Biochemist: The target is a PKD domain-containing protein from Kribbella, with this sequence: MKVQPNGRTLVNLDTIVYTDDSKMTRTTVTLLGFPVVVEATPISYTWSFGDGSPALTTSTPGKAYPSKEITHKYMKRAAVSLTLTTNYAARFNVADTGWQYVDGTVPITGPATPLLVREAVPVLVDPGR

The starting minibinder is: MKKEIKVIIDGEERTFWFSVDKKNDIVYIYKNENAYLRAEADIDSYILEDFVREVAKNYGKLL

Co-folded model of the target and the binder:
Amino acid sequence: MKVQPNGRTLVNLDTIVYTDDSKMTRTTVTLLGFPVVVEATPISYTWSFGDGSPALTTSTPGKAYPSKEITHKYMKRAAVSLTLTTNYAARFNVADTGWQYVDGTVPITGPATPLLVREAVPVLVDPGR
Amino acid sequence: MKKEIKVIIDGEERTFWFSVDKKNDIVYIYKNENAYLRAEADIDSYILEDFVREVAKNYGKLL
């Protein structure tokens, strides 16, 4: 997953989340001596913001700045960990015998993304006192 | 070196100036030399002026 600003954000700033993982993937594995072709397509995205807010599920992967398609505002200074769970529709084909669909979705949770939530600090300098 | 920016806050155009300490990931946003914001953030995630505008929109009212 991608986060903007990355690594450090500010309280009450729109923090953007997105992923580049929006395409069908195809992988061939060997199972019990047979080639198995697995195709997985992202169909939804569940974002965990790490601040006690409810997770957000979207049908789109989001976009980088300036789109602000998917944003979250942190309201307290904290160190948080964000995660993305990508929900896949999957099908497989054992040794070219035909396609079979996996029932339901396959949720895959990526690695945690650390983020430090800080504040912009006003500084007022008294030149005479 | 400071660069000028303009942002709309509460329907009013405000002028600020900014400078960057890129070594420490700090942005300074000035109303004048005696009133400024200090913000820690990863500046490389944005085009710099756009990040400065977002910070000024959210925090500039404090100046």
């Amino acid at each position: 997953m991608k986060v903007q600003p990355n690594g450090r954000t500010l309280v009450n700033l729109d923090t953007i989340v997105y992923t580049d993982d929006s395409k069908m993937t195809r992988t061939t594995v060997t199972l019990l001596g047979f080639p198995v072709v697995v195709e997985a397509t992202p169909i939804s995205y569940t974002w965990s913001f790490g601040d006690g807010s409810p997770a957000l599920t979207t049908s789109t992967p989001g976009k980088a700045y300036p789109s602000k398609e998917i944003t979250h505002k942190y309201m307290k200074r904290a160190a948080v960990s964000l995660t993305l769970t990508t929900n896949y529709a999957a099908r497989f084909n054992v040794a070219d015998t035909g396609w079979q669909y996996v029932d339901g979705t396959v949720p895959i949770t990526g690695p945690a993304t650390p983020l430090l939530v800080r504040e912009a600090v006003p500084v007022l300098v008294d030149p005479g006192r | 070196m400071k660069k000028e920016i303009k942002v709309i806050i509460d329907g009013e155009e405000r002028t600020f100036w900014f400078s960057v300490d890129k070594k420490n990931d700090i942005v300074y946003i000035y109303k004048n030399e005696n009133a400024y914001l200090r913000a820690e953030a990863d500046i490389d995630s944005y085009i710099l002026e756009d990040f400065v505008r977002e910070v000024a929109k959210n925090y500039g009212k404090l100046l």

Structural biologist: All the structures and binding effects here come from computation, not from measurement.

Biochemist: What does Y59Q do to the binder?

Structural biologist: It is predicted to be harmful. Y59, on the binder's helix, lies against target L10 and A120 and hydrogen-bonds to the backbone of target V11. Glutamine only grazes A120. Binder N58 picks up a hydrogen bond to the target's N12 backbone, but that apparently cannot replace a ring that both covers nonpolar surface and holds out a hydroxyl. The starting design remains the running best.

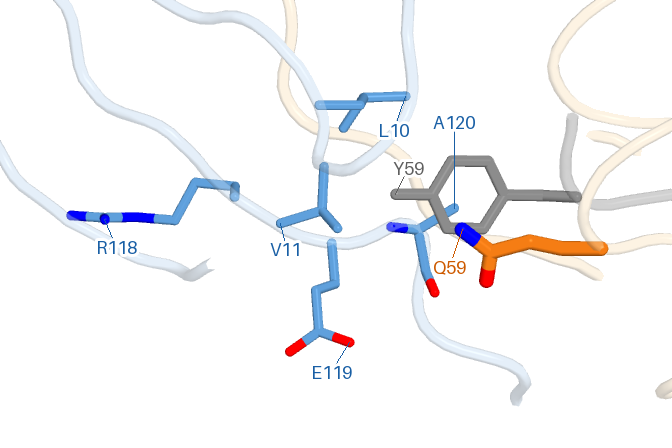
Y59Q near target L10, V11 and A120, with the old side chain gray, the new one orange and target residues blue. Only one of the repeated predictions is pictured each time, with dashes for its possible hydrogen bonds; the text counts only contacts that most of the models share.

Biochemist: And S45G, in the loop before that helix?

Structural biologist: The predicted effect is positive, making this the running best. Serine has no stable contact, and glycine merely brushes target Q4 and Y65. The larger changes are nearby: binder E40 gains a salt bridge to target R8, binder A41 meets target P5, and binder Y46 hydrogen-bonds to the target's Q4 backbone, while binder D50 stops resting on target Y65. Glycine's backbone freedom may let the loop settle closer.

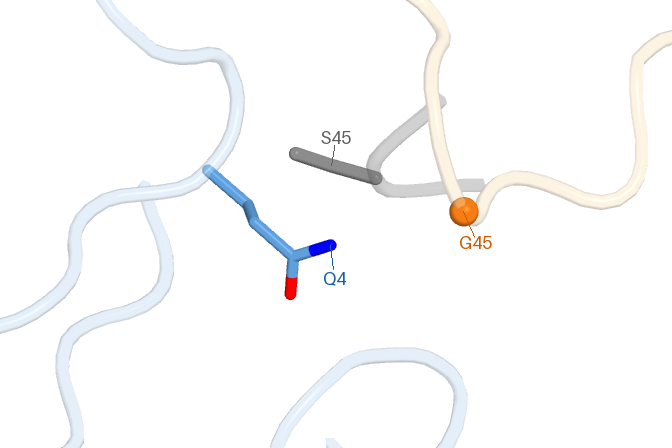
S45G beside target Q4, with the old binder superimposed on the new pose.

Biochemist: With G45 in place, what about K57R?

Structural biologist: It is predicted to be neutral. Neither side chain at this helix position keeps hold of the target, and the charge is unchanged. K57 stays.

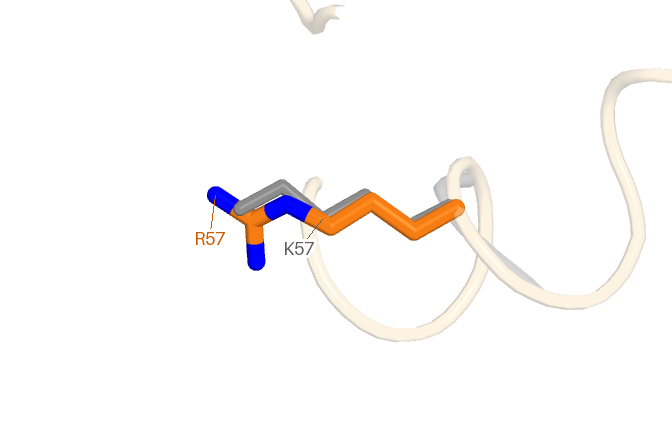
K57R, with no target residue near enough to show.

Biochemist: How does the loop edit I47D fare?

Structural biologist: It ranks far lower, so I47 stays. Both residues lie against target Y65, but a carboxylate is costly to strip of water and probably suits that ring much less than a hydrocarbon does. Binder Y46 also loses its bond to the target's Q4 backbone. New contacts from binder N24 to target R8 and binder D50 to target Y65 do not compensate.

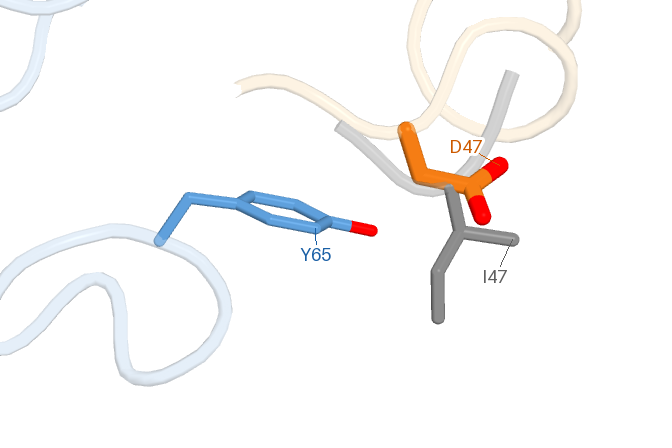
I47D next to target Y65.

Biochemist: What happens with N58F and Y59F together?

Structural biologist: The pair is predicted to diminish binding sharply and is dropped. In the running best, binder N58 hydrogen-bonds to target N12, while binder Y59 bonds to the target's V11 backbone and sits against E119 and A120. Phenylalanine side chains can make neither hydrogen bond, which may be the reason. However, this design has no reliable modelled pose, and the two edits cannot be separated.

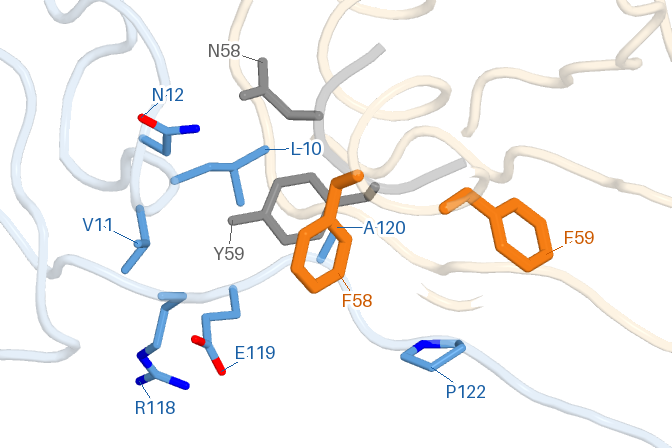
N58F and Y59F near target V11, N12 and A120, with the variant superimposed on the earlier pose.

Biochemist: And A41L combined with L48P?

Structural biologist: That is predicted to be beneficial, and the design becomes the running best. Binder A41 reaches only target P5, whereas leucine extends across P5, T9 and L10, a largely nonpolar patch. Position 48, at the start of the binder's helix, where proline is often tolerated, has no lasting target contact before or after. Binder D50 loses a hydrogen bond to target Y65. Better filling by leucine is plausible, but the gain belongs to the pair.

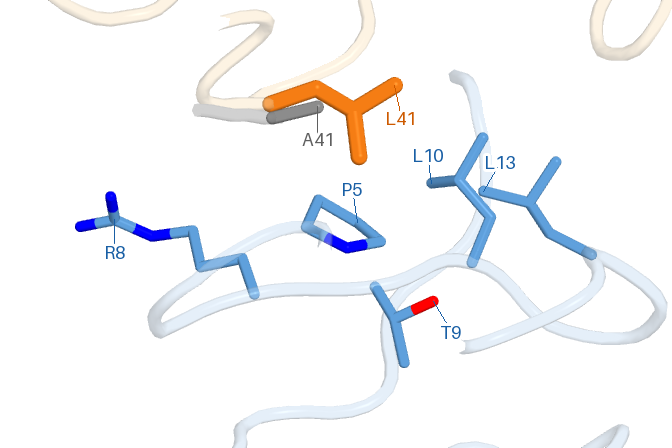
A41L among target P5, R8, T9, L10 and L13.

Biochemist: On top of G45, L41 and P48, what does Y46V do?

Structural biologist: Its predicted effect is negative. Binder Y46 spans target Q4, P5 and Y65 and hydrogen-bonds to the Q4 backbone, while the short valine keeps none of this. The loop appears to shift: binder D42 pairs backbones with target N6, binder I43 meets target P5, and binder P48 meets target Y65. Meanwhile, binder L41, I47 and Y59 lose contact with target T9, Y65 and L10, respectively. Tyrosine stays.

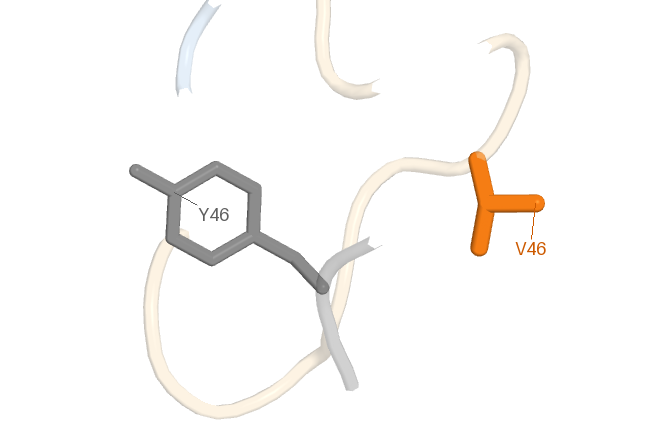
Y46V with the old binder superimposed on the new pose and no target residue near enough to show.

Biochemist: What about A35S with I47L?

Structural biologist: Together they are predicted to be very harmful, and neither is kept. On the binder's fourth strand, alanine and serine both just skim target V123 and L124. In the loop, leucine loses isoleucine's contact with target Y65, and binder Y46 lets go of target Q4 and P5, while binder F51 now meets target P5 and Y65. Isoleucine's branching may support the loop, though a cost from serine cannot be excluded.

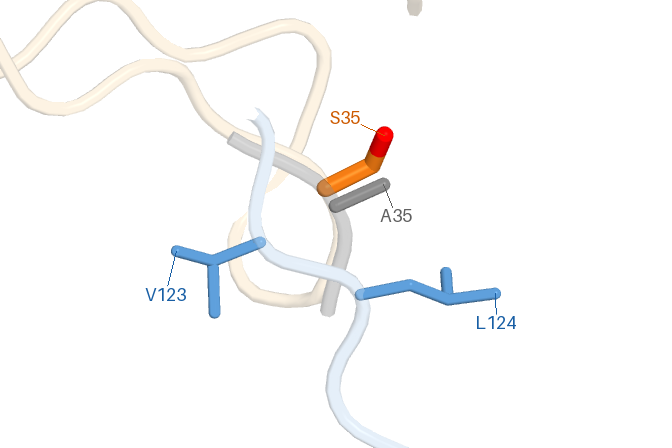
A35S beside target V123 and L124.

Biochemist: Further along that strand, how does A39K do?

Structural biologist: It ranks much lower and is discarded. Binder A39 tucks its methyl group against target L10 and A120. A long, charged lysine probably cannot fit that close, nonpolar space, but no dependable pose emerges to show what it does.

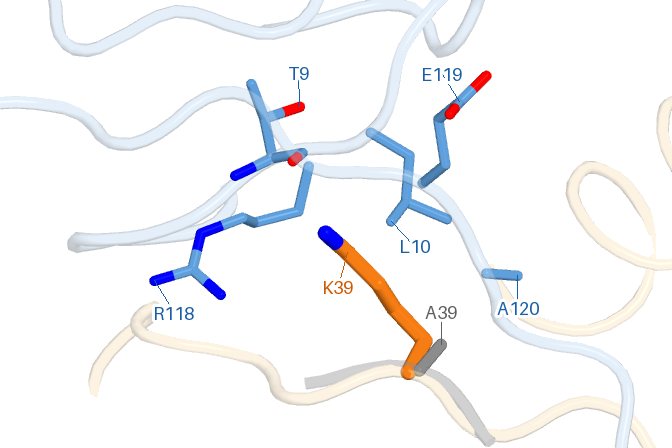
A39K near target L10 and A120, with the variant superimposed on the earlier pose.

Biochemist: And D50E on the helix?

Structural biologist: It is predicted to be deleterious, so D50 remains. Aspartate hardly reaches target Y65, whereas the longer glutamate rests on it and forms a salt bridge with target K68. But the loop takes up contacts like those seen with Y46V, binder Y46 loses target Q4, and binder L41 loses target T9. The new salt bridge seems to cost more elsewhere than it brings.

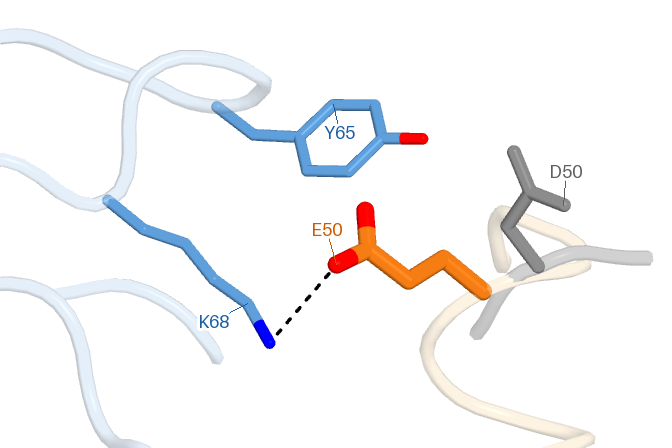
D50E with target Y65 and K68.

Biochemist: One helical turn on, what does E54Y do?

Structural biologist: The predicted effect is strongly negative, and E54 stays. Binder E54 lies on target L13, hydrogen-bonds to the D14 backbone and forms a salt bridge with K68, although it sits near D14's like charge. Tyrosine removes that repulsion, touches L13 and D14 and hydrogen-bonds to D14, but it gives up the salt bridge. Binder Y59 also loses target E119. Pairing with K68 seems to matter more than avoiding D14.

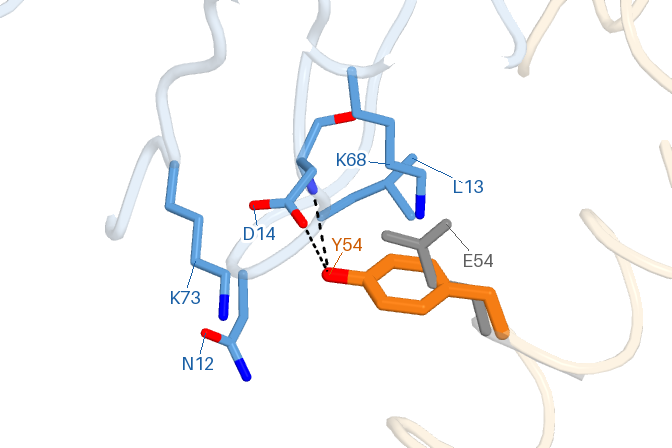
E54Y near target L13, D14 and K68.

Biochemist: How about N34V together with Y46W?

Structural biologist: This design ranks lower and is set aside. At binder position 34, just before the fourth strand, valine keeps the backbone pairing and side-chain contact with target V125 but loses P127. Tryptophan at 46 retains only target Y65, giving up Q4 and P5, and the same contacts shift as with Y46V. That suggests an aromatic ring alone is not enough there, although either edit could contribute.

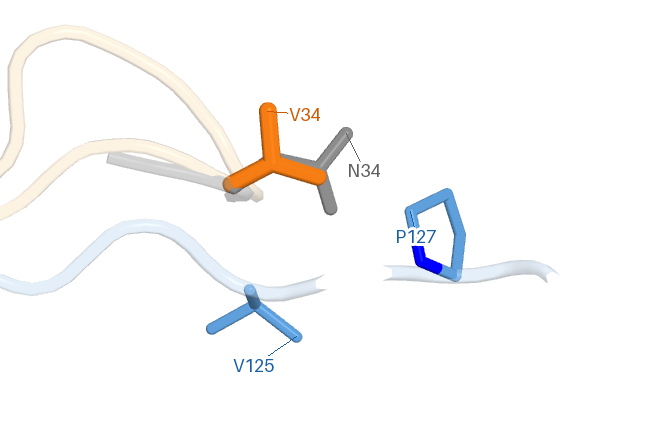
N34V beside target V125 and P127.

Biochemist: And Y46E by itself?

Structural biologist: It is predicted to diminish binding, so it is not carried forward. Glutamate holds none of tyrosine's contacts with target Q4, P5 and Y65. Binder D42, I43 and P48 again make their alternative contacts, while binder I47 leaves target Y65 and binder Y59 leaves target L10. Tyrosine's combination of ring and hydroxyl probably holds this loop in place.

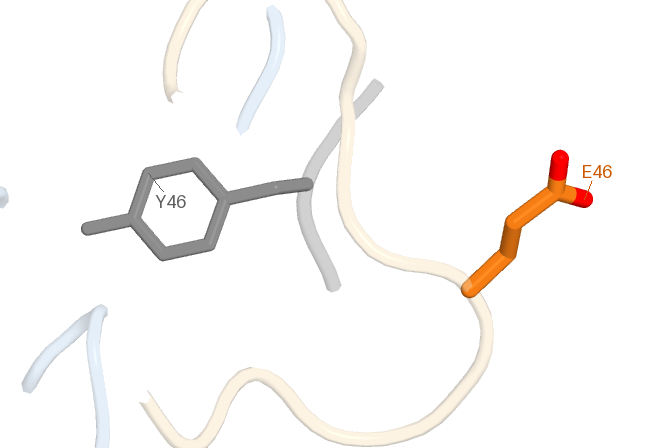
Y46E with the old binder superimposed on the new pose and no target residue near enough to show.

Biochemist: What comes of R38M with E54M?

Structural biologist: The pair is predicted to be harmful and is dropped. Binder M38 preserves the strand's backbone pairing with target V121 and adds contact with V123. Binder M54 touches target L13 and D14 but loses the bond to the D14 backbone and the salt bridge to K68. Binder D50 gains a hydrogen bond to target Y65. As with E54Y, losing the K68 pairing could explain the outcome, but R38M's share is unknown.

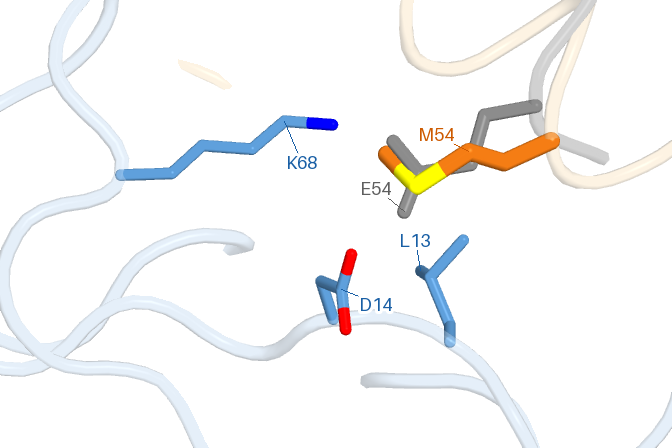
E54M with target L13, D14 and K68.

Biochemist: And L41I with N58H?

Structural biologist: They are predicted to be harmless, with no clear gain, so the running best is unchanged. Isoleucine covers target P5, T9 and L10 just as leucine does. Histidine, like asparagine, lies against target N12 and hydrogen-bonds to its side chain and backbone. Each edit preserves the chemistry its position seems to use.

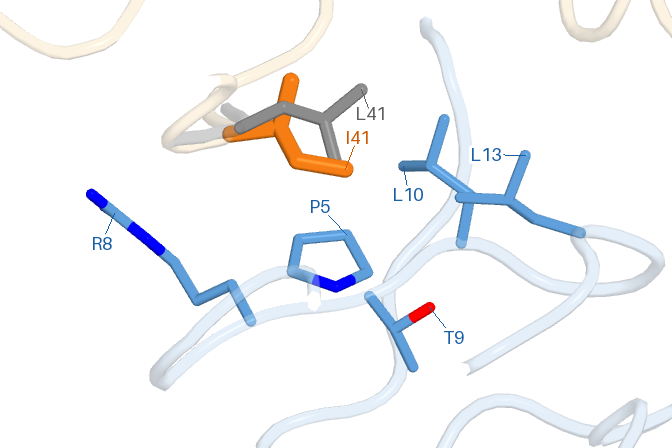
L41I among target P5, T9 and L10.

Biochemist: What about F51L and N58V, both on the helix?

Structural biologist: They are predicted to be highly deleterious, and neither is kept. Binder F51 rests on target L13, but leucine meets Y65 instead. Valine at 58 cannot make asparagine's hydrogen bonds to target N12 and touches L13. The strand is disturbed too: binder R38 loses its backbone pairing with target V121 and binder A39 leaves target L10, despite new contacts from binder Y36 and L37. The binder may be sitting differently, through either edit or both.

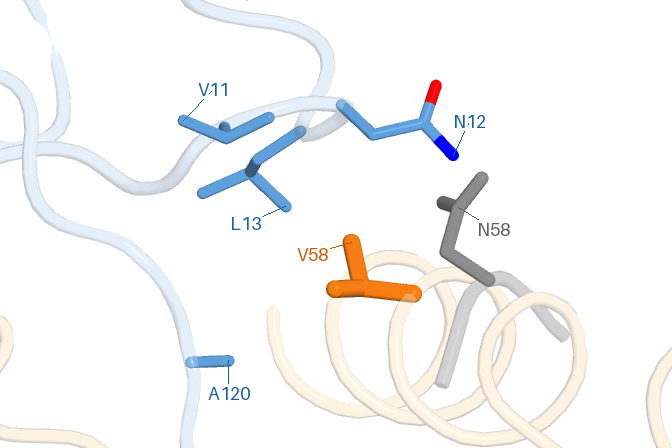
N58V near target V11, N12, L13 and A120.

Biochemist: Back in the loop, what does L41K do?

Structural biologist: It ranks far lower, so leucine stays. Of target P5, T9 and L10, lysine keeps only P5. Binder E40 also loses its salt bridge to target R8, and binder Y46 releases target Q4. A positive charge probably fits poorly on a mostly nonpolar patch beside a target arginine.

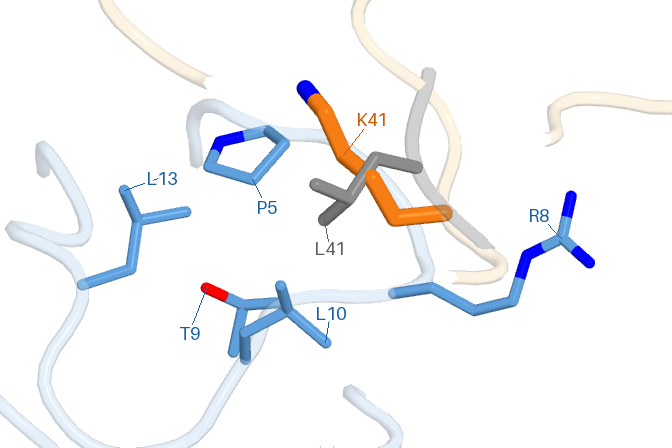
L41K with target P5, R8, T9 and L10.

Biochemist: And L41R paired with I47V?

Structural biologist: The predicted effect is negative and large, so both are discarded. Arginine only brushes target P5 and R8 in place of leucine's broad contact, and the shorter valine no longer holds target Y65. Binder A39 loses target L10, and binder Y46 loses target Q4. This fits the results of other edits at both positions, without showing which matters more here.

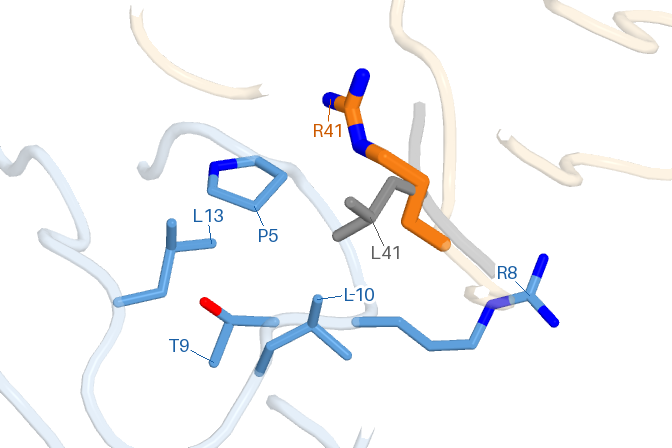
L41R with target P5, R8, T9 and L10.

Biochemist: How does N34Y fare?

Structural biologist: It is predicted to be neutral, and N34 stays. Tyrosine keeps asparagine's backbone pairing with target V125 and its contacts with V125 and P127, while binder Y36 adds a contact with target V125. The hydrogen bonding here uses the main chain, which may explain why such different side chains serve equally well.

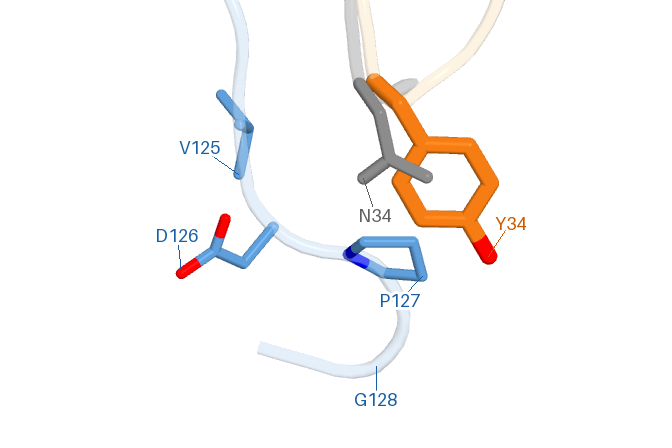
N34Y beside target V125, D126, P127 and G128.

Biochemist: Which design is best overall?

Structural biologist: The one carrying S45G, A41L and L48P. It ranks far higher than the start, and its interface is modelled with confidence. Its sequence is: MKKEIKVIIDGEERTFWFSVDKKNDIVYIYKNENAYLRAELDIDGYIPEDFVREVAKNYGKLL

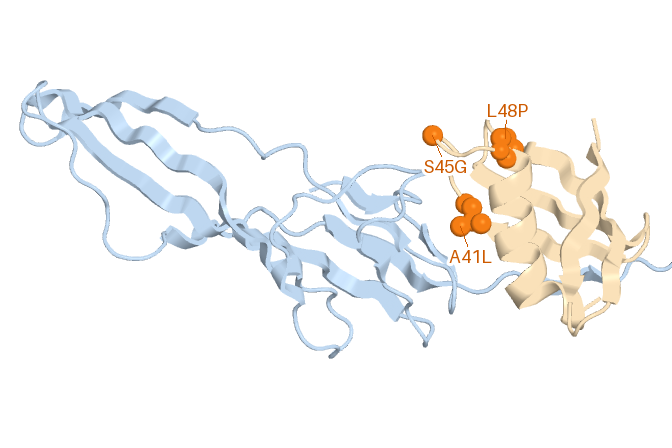
The final complex, with the target pale blue, the binder pale orange and the side chains that differ from the start as orange spheres.

Biochemist: So what does this target want from a binder?

Structural biologist: The predictions favor a strand that pairs its backbone with target V121, V123 and V125, here through binder R38, Y36 and N34. They favor a small residue at binder 39, against target L10 and A120, and E40 is placed to pair with target R8.

In the binder's loop, they favor glycine at 45, leucine or isoleucine at 41 for target P5, T9 and L10, tyrosine at 46 for target Q4, P5 and Y65, and isoleucine at 47 for target Y65.

On the binder's helix, they favor glutamate at 54 for target K68 and tyrosine at 59 for target L10, V11 and A120. Less certainly, since the evidence comes from paired edits, they favor phenylalanine at 51 for target L13 and a hydrogen-bonding asparagine or histidine at 58 for target N12. Binder positions 34 and 57 have some latitude.

They disfavor lysine at binder 39, positive charge at 41, aspartate at 47, and edits that add a local contact while pulling binder Y46 away from target Q4.